Mutating a nanobody against an ATP-cone domain

The target is an ATP-cone domain-containing protein.

Target sequence: MTLVVKRKGRKEAFDEKKLYASIFAACQECGLENEKSEHISEKIVHELNAHLKDRHEVNSTEIFGFVIEKLARLNEAVAFMYETHRDLVRS

Starting nanobody, numbered sequentially like the target: QVQLVESGGGLVQAGASLRLSCAASGSIDDSVVVLIGWYRQAPGKQRELVAAINVRKGRTNYADSVKGRFTISRDRAKNMVYLQMNSLKPEDTAVYYCNFFFRDGSSKYESWGQGTQVTVSS

Computed backbone of the complex, before any changes:
């Protein structure tokens, strides 16, 4: 199980579902259909899991940069929205 | 808080231009402004991003469907945000909304305008 090291040093388990939801929300902000949004979200999560294979720890900034880079190759607007951290934590 | 009022919408023929304005009122602390954007919602569709400014990075982005035709800009001194829309198409018909997204530490919040209707006839 890969641990994510947050900016203040706190460690937590990698939450694949939270990442998926954040990417999906960015896709919806850009008006993408549900099917396309699911495809993009699944693809990025799959690629990240492969990238983290055999990793014990990873900085959250590395995950963030990886996701933005891969999203930008698929859809620049989605990557732009994801970068803003617009998906609200305390709505 | 910040109130936003859009204007400049209307009925135009395909190929025409319109400039939308968004007047922001109230005190705006730019250190907490993250994103300024124009969104649109057509009947039966969900609201979608049209154009946005990432204020902290100084970057803009556009939906693929409007690239090369629409330009977002901001006049900070006048607290105005604009959307210049050229070569309008029937597919651009929608209510257009201005949005400011703010982040202050862990707090995230936003303001929306009430929208302005743009109708493009063929």
């Amino acid at each position: 199980m890969t641990l994510v090291v947050k900016r203040k040093g706190r460690k937590e388990a990698f939450d694949e579902k939270k990442l998926y939801a954040s990417i999906f929300a960015a896709c919806q902000e850009c008006g993408l259909e549900n099917e396309k949004s699911e495809h993009i979200s699944e693809k990025i999560v799959h690629e990240l899991n492969a990238h983290l294979k055999d990793r014990h720890e990873v900085n959250s900034t590395e995950i963030f940069g990886f996701v933005i880079e891969k999203l930008a190759r698929l859809n620049e607007a989605v990557a732009f929205m994801y970068e803003t951290h617009r998906d609200l934590v305390r709505s | 808080q910040v109130q936003l009022v859009e204007s400049g919408g209307g009925l135009v023929q395909a190929g025409a231009s319109l400039r939308l304005s968004c007047a922001a009122s109230g005190s705006i602390d730019d250190s907490v402004v993250v994103l300024i954007g124009w969104y649109r919602q057509a009947p039966g569709k969900q609201r979608e991003l049209v154009a946005a400014i990432n204020v902290r990075k100084g970057r803009t982005n556009y939906a693929d469907s409007v690239k090369g035709r629409f330009t977002i800009s901001r006049d900070r001194a006048k607290n105005m945000v604009y959307l210049q829309m050229n070569s309008l198409k029937p597919e651009d018909t929608a209510v257009y909304y201005c949005n400011f997204f703010f982040r202050d530490g862990s707090s995230k919040y936003e303001s929306w305008g009430q929208g302005t209707q743009v109708t493009v006839s063929s």

All structures and binding effects here are computed, not measured, and may be mistaken.

With F101K in the nanobody's CDR3, predicted affinity rises. The phenylalanine lay against target R86 and L88; the lysine keeps the L88 contact and forms a salt bridge with target E29. Binder N54 also gains a hydrogen bond to target D87. Lysine probably suits the site because its hydrocarbon stem can rest on leucine while its charged tip reaches the carboxylate. This mutant replaces the starting design as the reference.

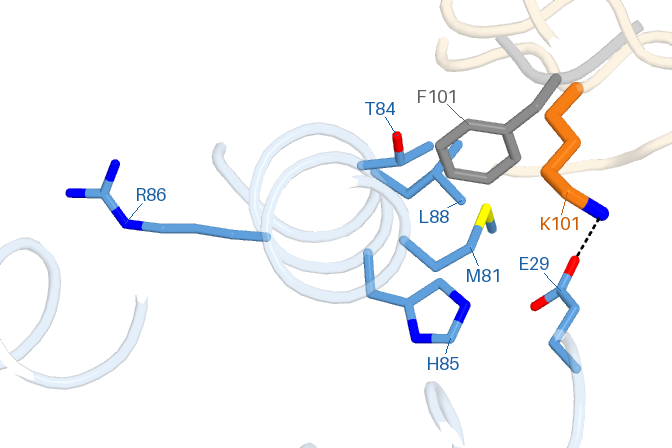
F101K is shown near target E29, R86 and L88, with the old side chain gray, the new one orange and the target's residues blue. In every panel, a dashed line is a polar contact in that particular model; a bond that most other predictions lack is treated as absent in the text.

N54V, in CDR2, is expected to reduce affinity sharply. The asparagine sits against target F80 and hydrogen-bonds to target D87, whereas the valine mutant cannot be placed reliably on the target. Valine is nonpolar and branches close to the backbone, so the lost hydrogen bond or a poor fit may be responsible. The reference keeps N54.

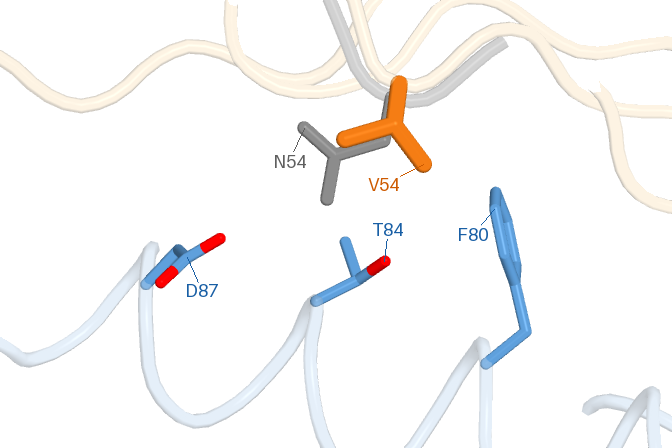
N54V is laid onto the earlier pose beside target F80, T84 and D87.

T60A+K101R+R103N+K108N leaves predicted affinity about level, and the reference stands. Arginine at binder 101 preserves the contacts with target E29 and L88, while positions 60 and 108 remain peripheral. Binder R103 lay along target L88 and R90 and hydrogen-bonded to the backbone of D87 and R90; asparagine bonds only to the L88 backbone. New contacts, from binder V34 to target D87 and binder N54 to target T84, may offset that loss.

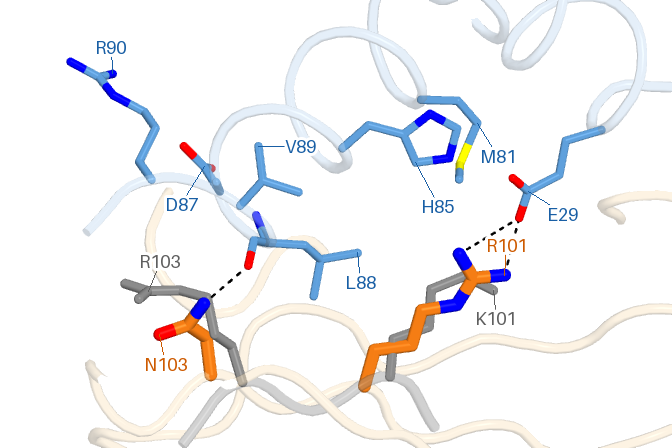
R103N and K101R are shown with target E29, D87, L88 and R90.

V34N+L35T+A52L+N61Y comes out far behind in the prediction and is set aside. In the reference, CDR1 residue V34 touches target L88, and L35 covers target F80, M81 and T84. CDR2 residues A52 and N61 also meet F80. The mutant has no dependable binding geometry. Making CDR1 more polar while crowding F80 with larger side chains could spoil this largely nonpolar patch, although no single mutation can be blamed.

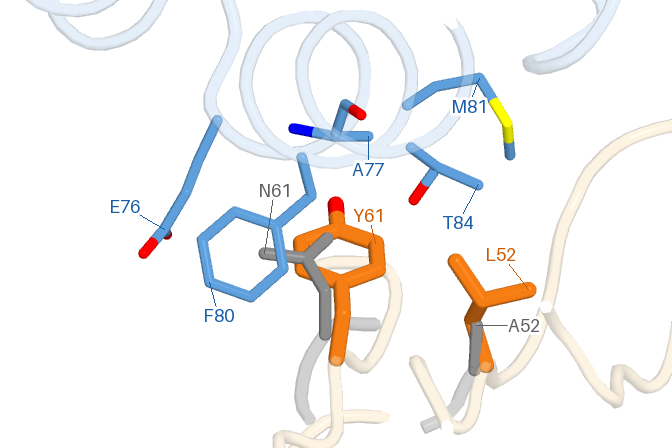
N61Y and A52L are shown near target E76, A77, F80 and M81.

Predicted affinity falls with R59E, so the reference is unchanged. This CDR2 arginine forms a salt bridge with target E83, but the glutamate finds no lasting partner, and binder L35 also loses touch with target M81. The charge reversal probably replaces attraction with repulsion near an acidic part of the target.

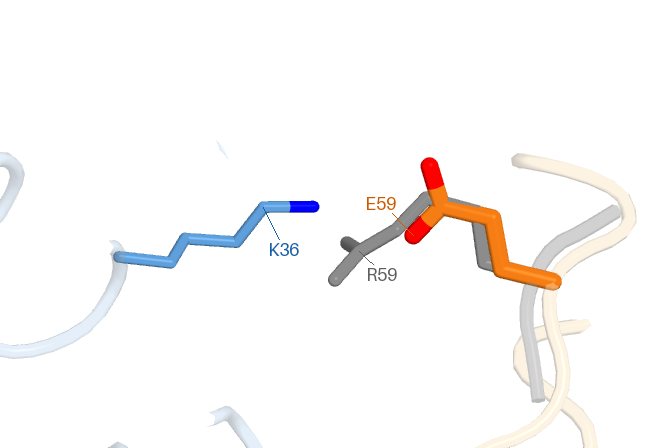
R59E is shown with target K36, with the old binder laid onto the new pose.

R103W+G105Y is expected to reduce affinity greatly and is not kept. Both positions are in CDR3, where R103 hydrogen-bonds to the target backbone at D87 and R90 and G105 only grazes R90. The model yields no trustworthy complex for the mutant. Two large rings may be hard to accommodate near the target's C-terminus, or the loop may need the flexibility of glycine.

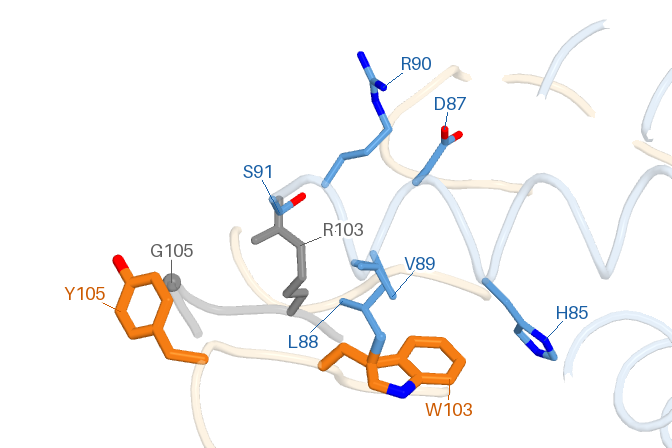
R103W and G105Y are shown beside target D87, L88, R90 and S91.

For L35K+K57R+T60V+R103Y, predicted affinity falls steeply, the binding mode becomes uncertain, and the reference holds. Binder K57 pairs with target E83 and D87, a role that arginine could in principle fill, and T60 is marginal to the interface. L35K is a more obvious suspect, since it brings a charge to target F80 and M81. R103Y also removes the arginine that bonds to the target backbone, and these effects cannot be separated.

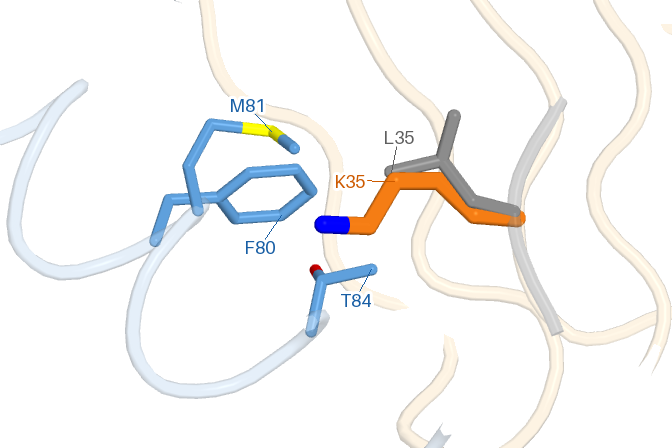
L35K is superposed on the earlier pose at target F80, M81 and T84.

V34T+L35W falls well behind the reference in the prediction and is dropped. Threonine adds a hydroxyl where valine touched target L88, and tryptophan puts a bulky double ring where leucine met target F80, M81 and T84. With no settled arrangement to inspect, either added polarity or crowding is a plausible cause.

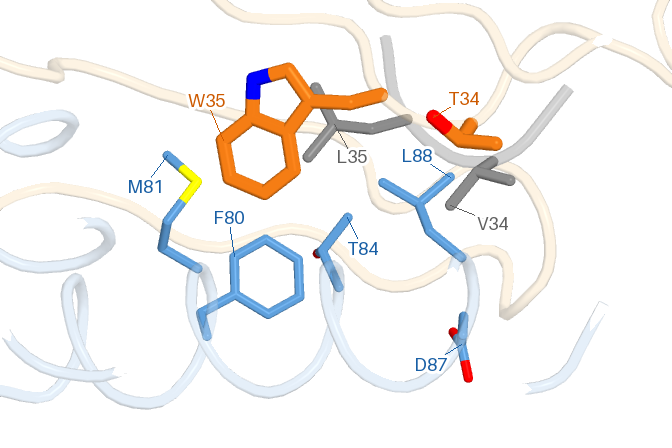
L35W and V34T are shown with target F80, M81, T84 and L88.

L35Q+K101N also brings a large fall in predicted affinity, leaving the reference in place. The mutant's position on the target is unresolved. One amide replaces the leucine on the nonpolar patch around target M81, and the other replaces the lysine paired with target E29. Hydrophobic contact and charge pairing are probably weakened together.

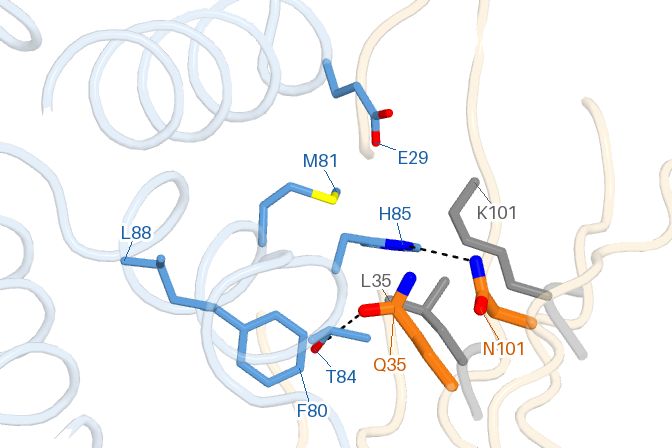
L35Q and K101N are shown among target E29, F80, M81 and L88.

A52V+T60A+N61P+R103S is expected to reduce affinity severely and is discarded. Binder A52 and N61 both lie against target F80, so valine adds bulk at a close contact while proline may distort the backbone nearby. Serine is too short to reproduce the reach of R103 along target L88 and R90. T60A has already appeared in a neutral mutant and is a less likely cause, but the complex is too uncertain to say more.

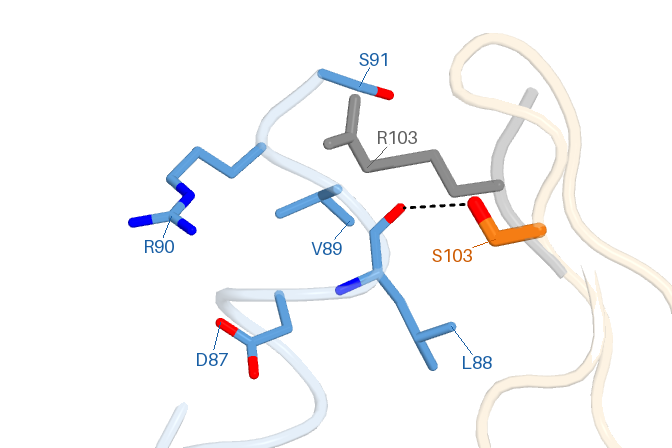
R103S is shown near target D87, L88 and R90.

In the prediction, A52S+N54I+F102P+R103K trails far behind, with no reliable placement, and is not carried forward. Isoleucine, like valine earlier, cannot make the hydrogen bond from binder 54 to target D87, which might be enough to explain the result. Serine also adds polarity beside target F80. In CDR3, proline restricts the backbone at a position that only skims target L88, and lysine keeps the charge of R103 with fewer hydrogen-bonding options.

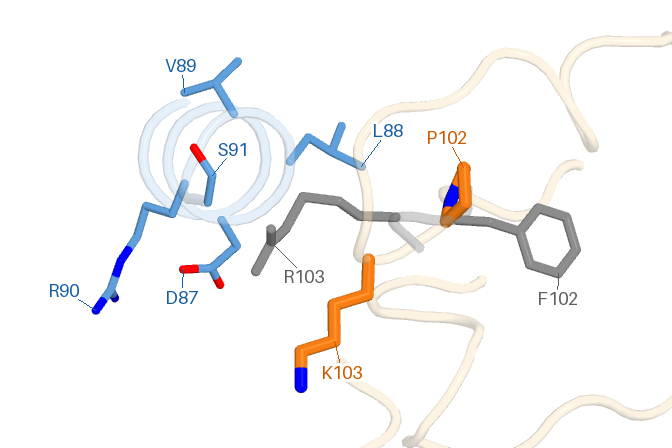
R103K and F102P are laid onto the earlier pose beside target D87, L88 and R90.

With L35Y+I53Y, predicted affinity rises strongly, and this mutant becomes the reference. Binder Y35 rests on target M81 and T84, without leucine's contact to F80, while Y53 in CDR2 is as remote from F80 as isoleucine was. Elsewhere, binder N54 gains a hydrogen bond to target T84, and binder K108 settles against target V89. The backbone hydrogen bond of framework L49 moves from target E29 to C30. These shifts suggest a slight reseating of the nanobody, but they do not show which tyrosine drives the gain.

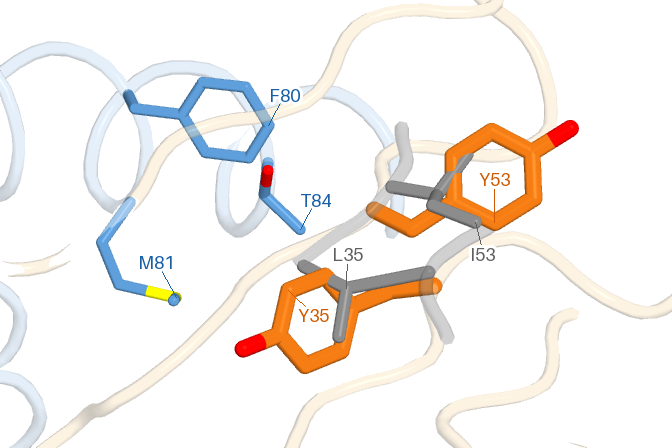
L35Y and I53Y are shown with target F80, M81 and T84.

Y53F+N54D is expected to reduce affinity drastically, so the reference is retained. Binder N54 now hydrogen-bonds to both target T84 and D87. Aspartate has nearly the same shape but lacks the amide's hydrogen donor and would bring a negative charge close to D87. That seems a likelier cause than the hydroxyl lost from peripheral Y53, though the mutant gives no credible geometry to check.

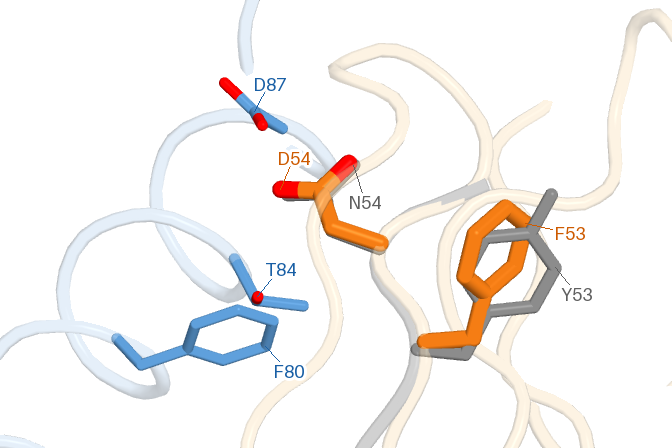
N54D and Y53F are superposed on the earlier pose near target F80, T84 and D87.

K57R+R59K+K101Y+K108L lags far behind in the prediction and is not adopted; its docking is ill defined. The two CDR2 mutations preserve the positive charges facing target E83, and leucine could plausibly take over the contact of binder K108 with target V89. Tyrosine at 101, however, cannot form the salt bridge to target E29, making it the leading suspect.

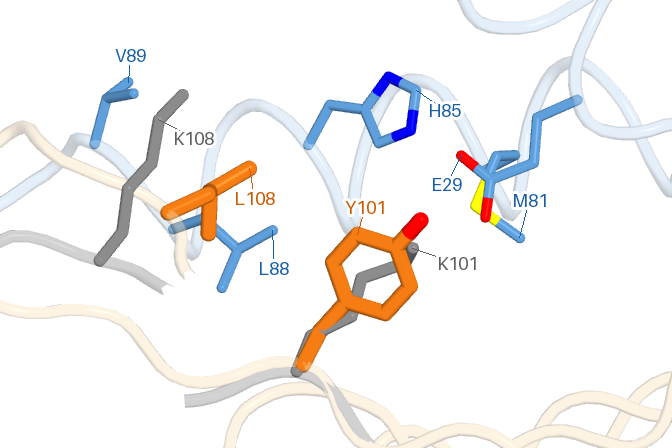
K101Y and K108L are laid onto the earlier pose with target E29, L88 and V89.

I36V+K57R+T60I+K108P is expected to enhance affinity, and it becomes the reference. Binder R57 keeps the salt bridges to target E83 and D87 and now lies against D87 as well as E83, perhaps helped by its broad guanidinium group. P108 contacts target L88 in place of V89 and may stiffen CDR3. V36 in CDR1 has no persistent target contact, and I60 only brushes target F80. The gain belongs to the set, though it suggests K57R was not the main problem in earlier mutants.

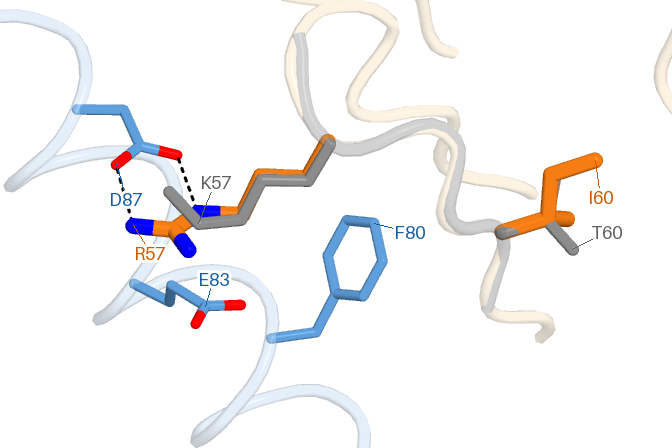
K57R and T60I are shown with target F80, E83 and D87.

R59K makes no appreciable difference to predicted affinity, and the reference keeps arginine. Either side chain lies against target F80 and forms a salt bridge with target E83. Taken with R59E, this suggests that the position needs a long, positive side chain and that either will serve.

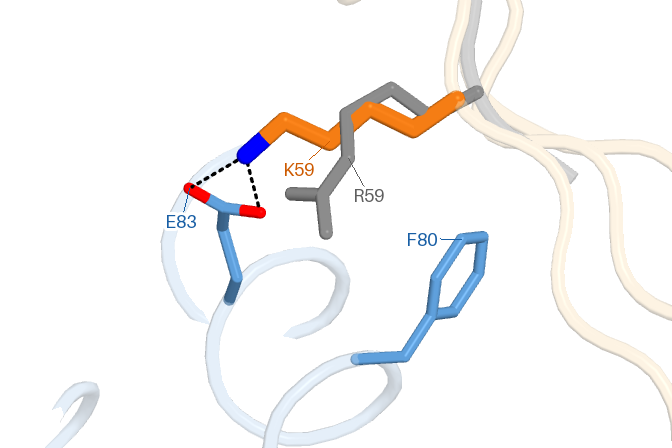
R59K is shown beside target F80 and E83.

F102Y+R103G comes out about even in the prediction, so the reference stays. Binder 102 remains at the fringe of target L88. Glycine gives up the arginine's contacts with target R90 and S91 and scarcely reaches L88, while binder P108 gains a contact with target V89. R103 thus appears dispensable here despite its extensive contacts, which cautions against blaming earlier losses on its removal.

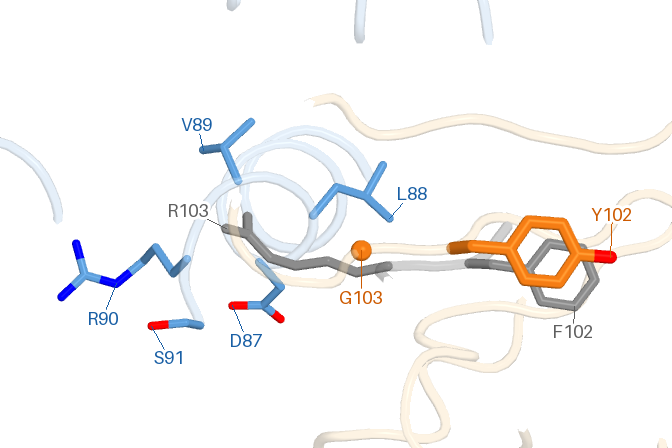
R103G and F102Y are shown near target L88, V89, R90 and S91.

Predicted affinity falls heavily with Y35K+R59N+I60L+R103Q, which has no convincing placement and is set aside. In the reference, binder Y35 spans target F80, M81 and T84, so lysine again brings a charge to a largely nonpolar patch. Asparagine at 59 also forfeits the salt bridge to target E83. These seem likelier causes than the mutations at 60 and 103, positions that have tolerated other residues.

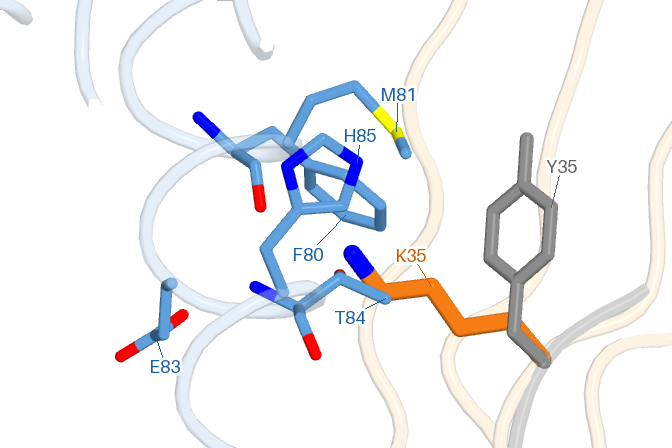
Y35K is laid onto the earlier pose among target F80, M81, E83 and T84.

The best design overall is the standing reference, which carries L35Y+I36V+I53Y+K57R+T60I+F101K+K108P. It comes out far ahead of the starting nanobody in the prediction, with a confidently modelled interface.

Its sequence is: QVQLVESGGGLVQAGASLRLSCAASGSIDDSVVVYVGWYRQAPGKQRELVAAYNVRRGRINYADSVKGRFTISRDRAKNMVYLQMNSLKPEDTAVYYCNFKFRDGSSPYESWGQGTQVTVSS

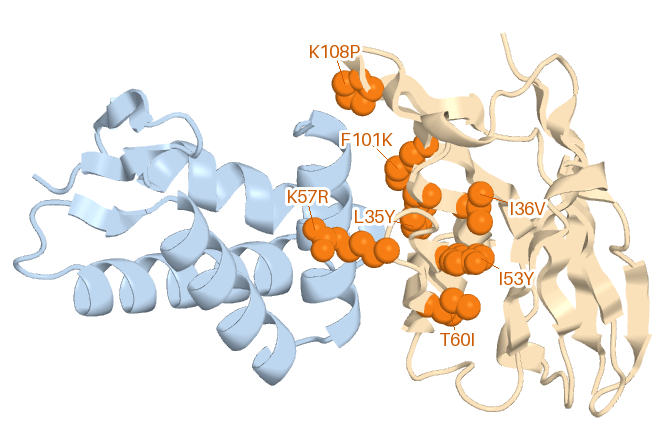
The whole final complex is shown with the target pale blue, the binder pale orange and the side chains that differ from the start as orange spheres.

The predictions favor a binder that covers the target's F80, M81 and T84 and supplies positive charge to the surrounding acids. At binder 35 they favor tyrosine, introduced together with Y53, over the original leucine. Binder A52 and N61 meet target F80, and V34 and P108 meet target L88. Binder 54 is best left as asparagine, which hydrogen-bonds to target T84 and D87. Lysine or arginine suits binder 101 opposite target E29, binder 59 opposite E83, and binder 57 opposite E83 and D87. The framework contributes too, with Y39, Q46 and L49 hydrogen-bonding to target E29, L32 and C30, respectively, and K67 pairing with target E76. Binder positions 60, 102, 103 and 108 allow some variation.

The clearest things to avoid, according to the predictions, are valine at binder 54 and a negative charge at 59. Combined mutants also argue, less directly, against isoleucine or aspartate at 54, losing the charge at 101, and lysine, glutamine, threonine or tryptophan at 35. They likewise discourage extra bulk at 52 and 61 and large rings at 103 and 105.